Researcher: How does an antibody grip a patch of helix and loop where lysines and arginine lie among polar amides and nonpolar side chains? Covering such a surface strips water from groups that then need new partners. The target is a LuxR C-terminal-related transcriptional regulator from Gammaproteobacteria.

Its sequence is: EHKTLSISWSHYPESALLTHREKEILNKLRIGASNNEIARSLFISENTVKTHLYNLFKKIAVKNRTQAVSWANDNLRR

The starting antibody Fv is: VH: QVQLVQSGAEVKKPGASVKVSCKASGYTFDYYFMQWVRQAPGQGLEWMGEIFPLIGKTEYTENFKDRVTMTRDTSTSTVYMELSSLRSEDTAVYYCARDVVIDGDGSALDVWGQGTLVTVSS VL: DIQMTQSPSSLSASVGDRVTITCGASENIGNYLNWYQQKPGKAPKLLIYGANNLEDGVPSRFSGSGSGTDFTLTISSLQPEDFATYYCQNTLNTPYTFGQGTKVEIK

Folding the sequences together gives this model.
Amino acid sequence: EHKTLSISWSHYPESALLTHREKEILNKLRIGASNNEIARSLFISENTVKTHLYNLFKKIAVKNRTQAVSWANDNLRR
Amino acid sequence: QVQLVQSGAEVKKPGASVKVSCKASGYTFDYYFMQWVRQAPGQGLEWMGEIFPLIGKTEYTENFKDRVTMTRDTSTSTVYMELSSLRSEDTAVYYCARDVVIDGDGSALDVWGQGTLVTVSS
Amino acid sequence: DIQMTQSPSSLSASVGDRVTITCGASENIGNYLNWYQQKPGKAPKLLIYGANNLEDGVPSRFSGSGSGTDFTLTISSLQPEDFATYYCQNTLNTPYTFGQGTKVEIK
Repeated sequence: EHKTLSISWSHYPESALLTHREKEILNKLRIGASNNEIARSLFISENTVKTHLYNLFKKIAVKNRTQAVSWANDNLRR
Repeated sequence: QVQLVQSGAEVKKPGASVKVSCKASGYTFDYYFMQWVRQAPGQGLEWMGEIFPLIGKTEYTENFKDRVTMTRDTSTSTVYMELSSLRSEDTAVYYCARDVVIDGDGSALDVWGQGTLVTVSS
Repeated sequence: DIQMTQSPSSLSASVGDRVTITCGASENIGNYLNWYQQKPGKAPKLLIYGANNLEDGVPSRFSGSGSGTDFTLTISSLQPEDFATYYCQNTLNTPYTFGQGTKVEIK
């Protein structure tokens, strides 16, 4: 599935474009949760988690879970 | 049918600048990082930096950050790499390459441009 | 910056040989490691991504293994078209550094 963002990221406030679900997933990543652990805690499939991660990574311009955690530590409150 | 086509070879004097273009086709340009990698004659690959066209985010290695500028034009699906204050050691083939995120974790340079030879000589 | 060190720098081998190339990272990069093949006058070509996943269209004689800091590219039975230079690349964080390359030559 393909979704186009409607605004320029060059002026993006830290978490303004992230959905509640995307923030939940990032916070799970920050504590080291596996895709399976995320899936169980949110009552969704592992494949659905992978799709969320793919779309999330595009939104915040990261390429892997380690980069996503680093972004979250810099841009989200604890 | 994903394709990256780079601008032609350039010959420059020390102190000049060069701007290499990389035109993408066959995919949604905005959503894939573009990296630049150079290779001096007989040498290995040297990562220079990258741009994410969707938001214009760039990262450069320390060695190049004061001399390199990467930009994009989303209307033409083209990335540009400009290297200023050229020296003879900047003689190299310059490649653009698309970096794709795989299965939501990790990435790889799956498509490369043909390369652009930049020669810097007196 | 993460430094990538390949070994050997070059090797000579015969068609049919098993060839092993190693890549060491200066710090733990998990499985965020790719392998590329480059023939003279050509752009590099992706072989292996994520340490051990074979790119589509790459012959099954190529395989990758390792994680953390120690990685291996193996060619199980070297073919004439495999004489090339091979590079590993860190993809954990910028700069996405390459190893210095390993040239595989005909013996």

Modeller: All structures and binding outcomes here are computed predictions, not measurements. Numbering runs sequentially along each chain. Antibody residues are marked VH or VL, and all others belong to the target.

Researcher: What does VH p.Gly106His do in CDR-H3?

Modeller: The glycine makes a backbone-to-backbone hydrogen bond with target Lys63. Predicted binding is about the same, so the parent sequence, meaning the best design so far, stays. Histidine only grazes Lys63, which suggests that this bond is dispensable.

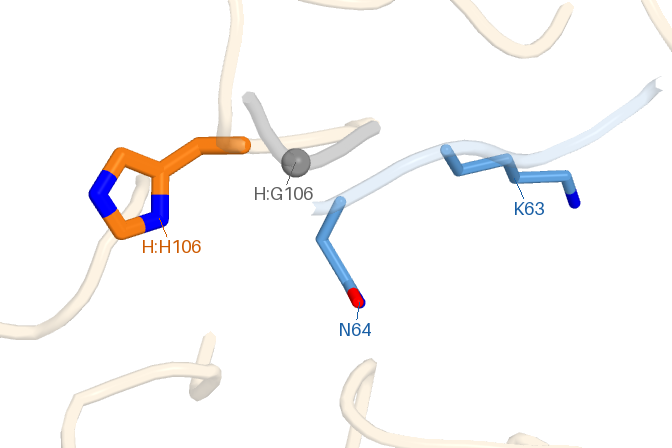
VH p.Gly106His near Lys63 and Asn64, with the old residue gray, the new side chain orange and target residues blue. The close-ups each come from a single predicted structure, whose polar contacts are dashed; the discussion ignores those that don't recur across predictions.

Researcher: And VH p.Phe33Leu, in CDR-H1?

Modeller: The phenylalanine rests against target Ala61 and Lys63. The mutation is predicted to impair binding severely. The mutant has no reliable modelled placement, so I can only infer that leucine cannot replace the broad, flat ring.

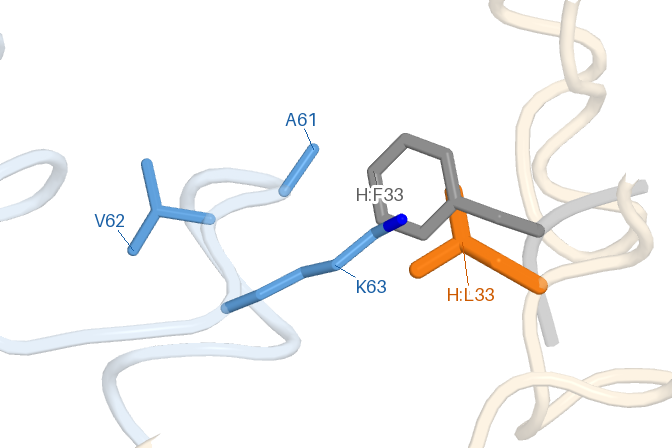
VH p.Phe33Leu with target Ala61, Val62 and Lys63.

Researcher: What about VL p.Tyr32Gly?

Modeller: This CDR-L1 tyrosine lies against target Asn64. Replacing it is predicted to impair binding. Glycine keeps no stable contact, and the lost packing probably explains the cost.

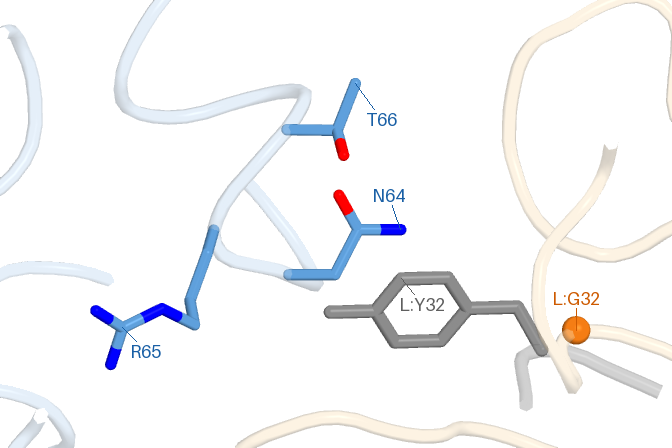
VL p.Tyr32Gly with target Asn64, Arg65 and Thr66.

Researcher: How does VH p.Val101Ile fare?

Modeller: The valine, in CDR-H3, touches target Lys63. Isoleucine is predicted to improve binding and enters the parent sequence. It keeps that contact and reaches Tyr54 and Phe57 on a target helix, so its extra carbon probably buries more nonpolar surface.

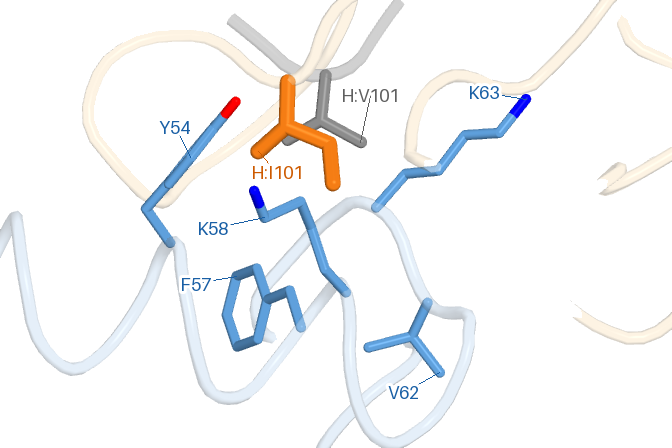
VH p.Val101Ile with target Tyr54, Phe57, Lys58, Val62 and Lys63.

Researcher: What happens with VH p.Asp99Gly, in the same loop?

Modeller: The aspartate lies against target Lys63 and forms a salt bridge with it. The mutation is predicted to impair binding. Glycine has no lasting contact, and VH Lys57 loses its hydrogen bond to the Ala61 backbone. VL Tyr96 gains one to Lys63, but a neutral partner apparently cannot make up for the carboxylate.

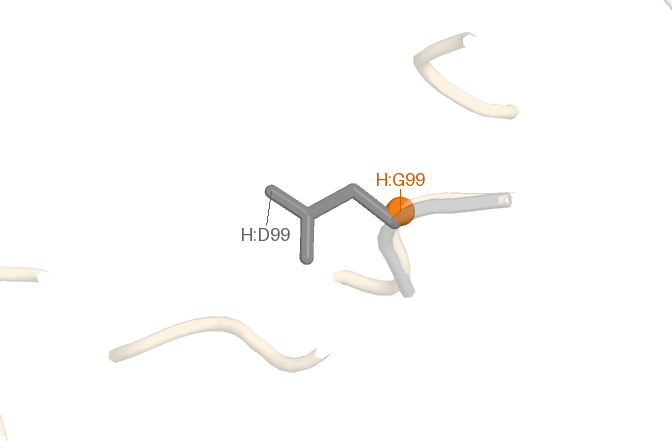
VH p.Asp99Gly, with the old binder laid onto the new pose.

Researcher: And VL p.Tyr96Glu, in CDR-L3?

Modeller: The tyrosine contacts target Lys63 and hydrogen-bonds to Gln67. Modelled binding hardly changes, and the tyrosine stays. Glutamate trades those contacts for a salt bridge to Lys63, while VH Asp99 loses its packing there. The gain and losses may cancel.

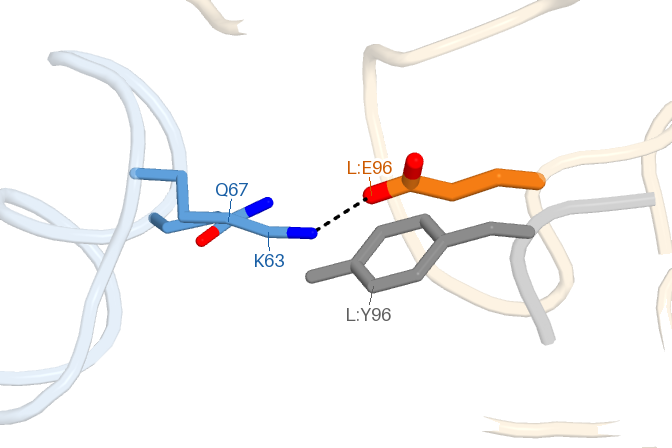
VL p.Tyr96Glu with target Lys63 and Gln67.

Researcher: What does VH p.Phe33Trp give?

Modeller: The parent sequence still has phenylalanine against target Ala61 and Lys63. Tryptophan is predicted to improve binding and is carried forward. It holds both contacts and adds Val62, though VH Lys57 loses its bond to the Ala61 backbone. Taken with the leucine mutant, this suggests that the target loop suits a broad aromatic face.

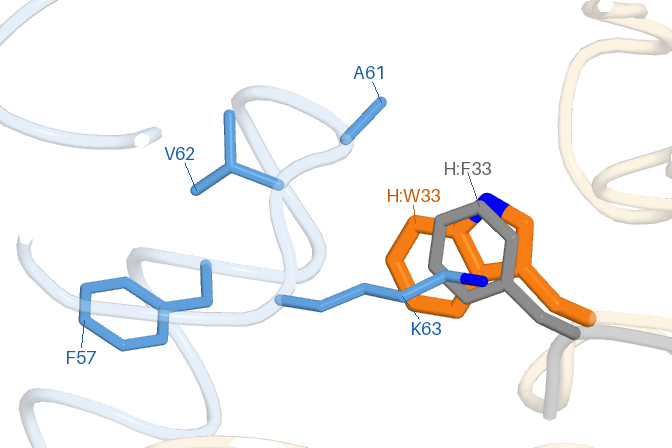
VH p.Phe33Trp with target Phe57, Ala61, Val62 and Lys63.

Researcher: How about VL p.Thr91Glu?

Modeller: This CDR-L3 threonine hydrogen-bonds to target Asn64 through its backbone. Predicted binding stays level, so the mutation is not kept. Glutamate makes the same bond, although VH Asp105 stops packing against Asn64. The swap is probably tolerated because the main chain supplies the contact.

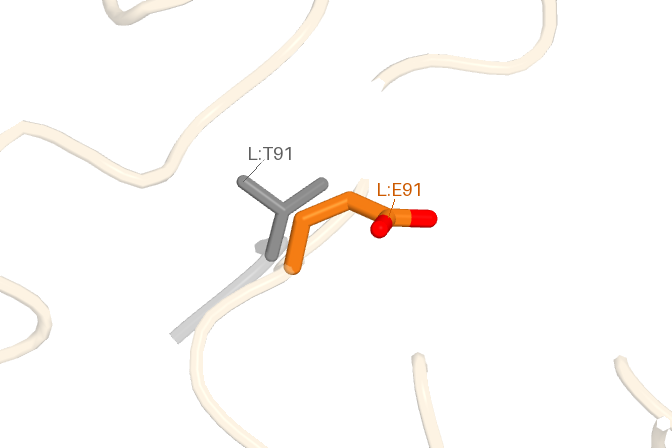
VL p.Thr91Glu in close-up.

Researcher: And VH p.Gln35Arg, in CDR-H1?

Modeller: The glutamine only brushes target Lys63. Arginine is predicted to impair binding greatly. No trustworthy pose emerges, but a bulky positive side chain may crowd or repel that lysine.

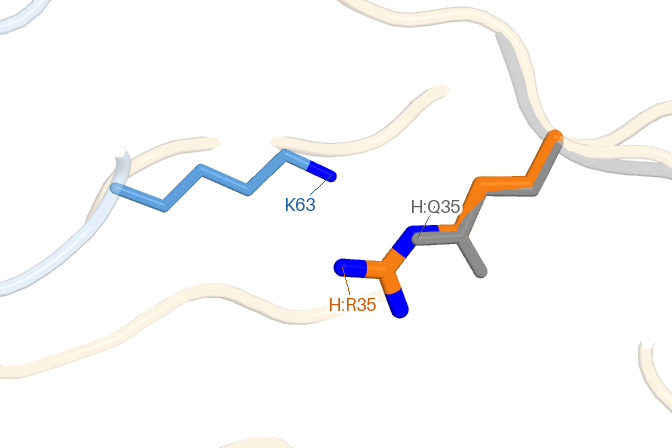
VH p.Gln35Arg laid onto the earlier design's pose, with target Lys63.

Researcher: What comes of VH p.Gly104Ala?

Modeller: This CDR-H3 glycine skims target Lys50, Leu53 and Phe57. The mutation is predicted to improve binding and joins the parent sequence. Alanine settles against Lys50 and Leu53, and VH Asp103 gains a salt bridge to Lys50. The methyl group may both fill a gap and steady the loop.

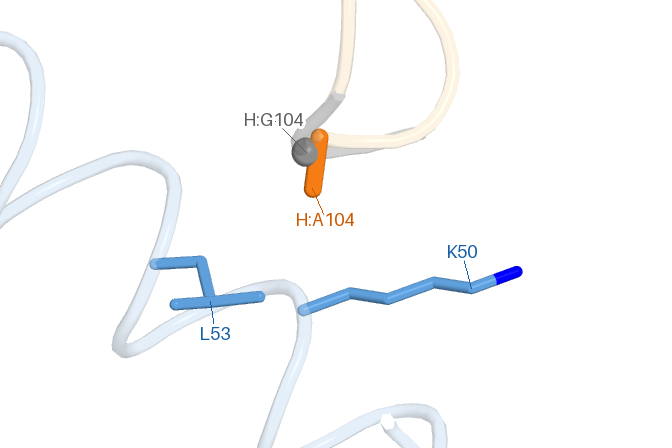
VH p.Gly104Ala with target Lys50 and Leu53.

Researcher: What about VH p.Lys57Tyr, in CDR-H2?

Modeller: The lysine now makes only glancing contact with target Trp9 and Ala61. Computed binding is essentially unchanged, and lysine remains. Tyrosine packs against both, but VH Trp33 loses Val62 and VH Phe52 loses Ala61, so packing seems merely redistributed.

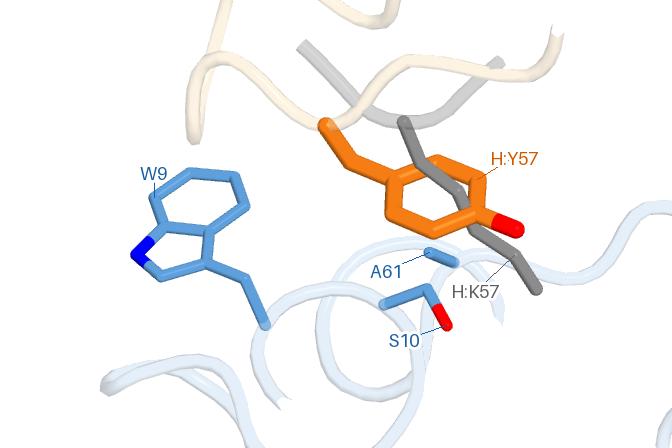
VH p.Lys57Tyr with target Trp9, Ser10 and Ala61.

Researcher: And VH p.Glu50Arg?

Modeller: This CDR-H2 glutamate forms a salt bridge with target Lys63. Reversing the charge is predicted to impair binding sharply. The complex cannot be modelled with confidence, plausibly because the lysine faces a like charge in place of its partner.

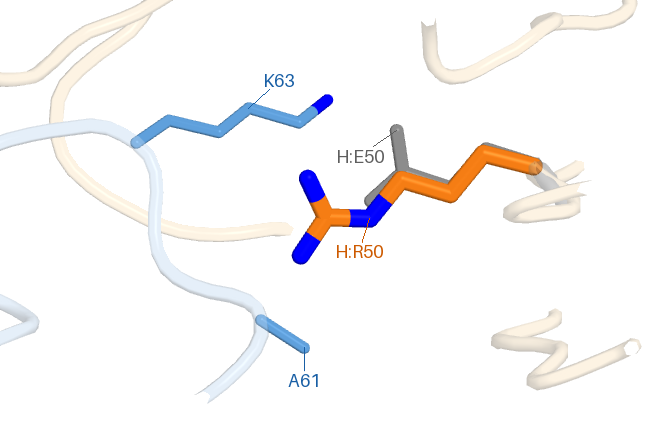
VH p.Glu50Arg laid onto the earlier design's pose, with target Ala61 and Lys63.

Researcher: How does VH p.Ile55Leu compare?

Modeller: The isoleucine, also in CDR-H2, leans on target Tyr12. The mutant is predicted to bind about as well and is not adopted. Leucine only skirts Lys58, Lys59 and Ala61, so the Tyr12 contact probably contributes little.

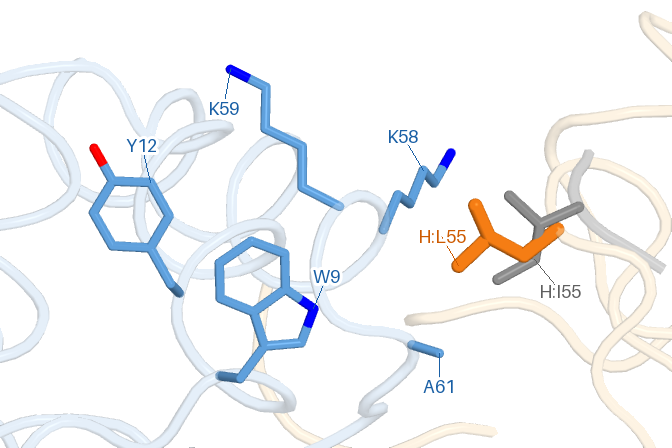
VH p.Ile55Leu with target Trp9, Tyr12, Lys58, Lys59 and Ala61.

Researcher: What does VH p.Gly106Lys do?

Modeller: The glycine still has its backbone bond to target Lys63. Predicted binding barely moves, and glycine stays. Lysine finds no steady partner and VH Trp33 loses Val62, but the VH Ile101 backbone gains a hydrogen bond to Tyr54, which may compensate.

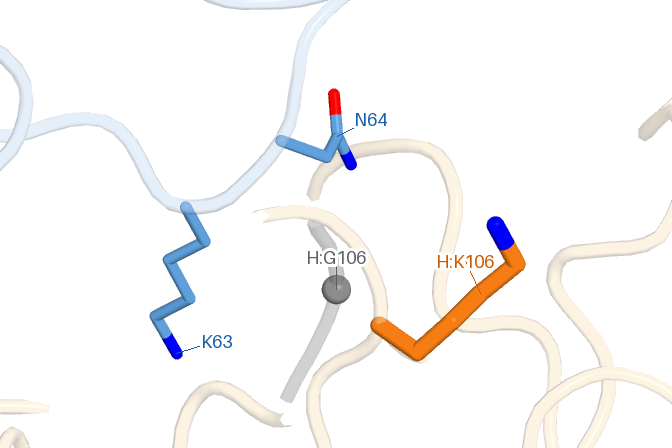
VH p.Gly106Lys with target Lys63 and Asn64.

Researcher: And VH p.Gly106Pro?

Modeller: It replaces that same glycine, bonded to the target Lys63 backbone, and is predicted to impair binding severely. Proline makes no persistent contact, VH Trp33 loses Val62, and VH Phe52 loses Lys58. Histidine and lysine also give up the backbone bond, so the likelier cause is proline's ring restricting the shape of CDR-H3.

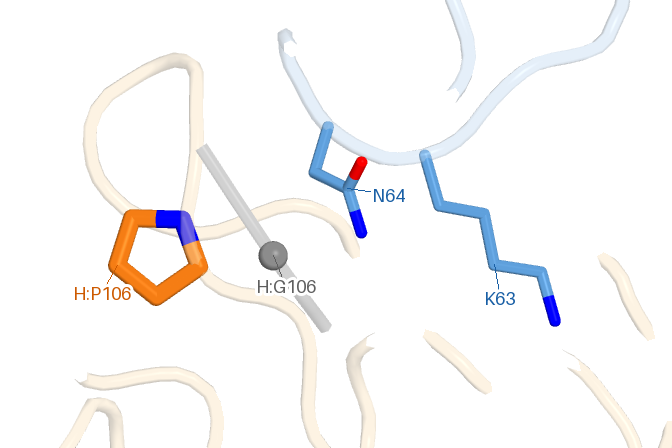
VH p.Gly106Pro with target Lys63 and Asn64.

Researcher: Which design is best overall?

Modeller: The one combining VH p.Val101Ile, VH p.Phe33Trp and VH p.Gly104Ala. Together they are predicted to improve binding greatly over the start, with moderate confidence in the modelled interface.

Its sequence is: VH: QVQLVQSGAEVKKPGASVKVSCKASGYTFDYYWMQWVRQAPGQGLEWMGEIFPLIGKTEYTENFKDRVTMTRDTSTSTVYMELSSLRSEDTAVYYCARDVIIDADGSALDVWGQGTLVTVSS VL: DIQMTQSPSSLSASVGDRVTITCGASENIGNYLNWYQQKPGKAPKLLIYGANNLEDGVPSRFSGSGSGTDFTLTISSLQPEDFATYYCQNTLNTPYTFGQGTKVEIK

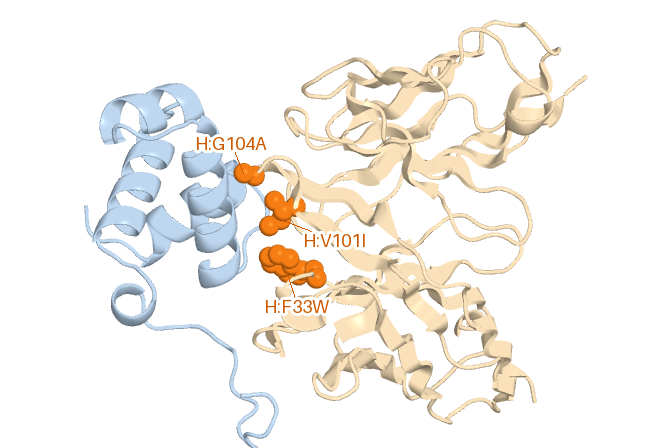
The final complex, with the target pale blue, the binder pale orange and side chains that differ from the start as orange spheres.

Researcher: What does this target want from a binder?

Modeller: The predictions favor surrounding target Lys63 with acids and nonpolar packing. VH Glu50 and VH Asp99 pair with its charge, a large aromatic at VH 33 covers its loop, and isoleucine at VH 101 reaches across to Tyr54. On the helix, they favor a small methyl group at VH 104, with VH Asp103 meeting Lys50. VL Tyr32 packs against Asn64, while the backbones of VL Thr91 and VL Leu92 hydrogen-bond to it.

They disfavor arginine near Lys63 at VH 35 or VH 50, leucine at VH 33, glycine at VH 99 or VL 32, and proline at the otherwise tolerant VH 106. They also give little reason to add a contact that simply displaces others.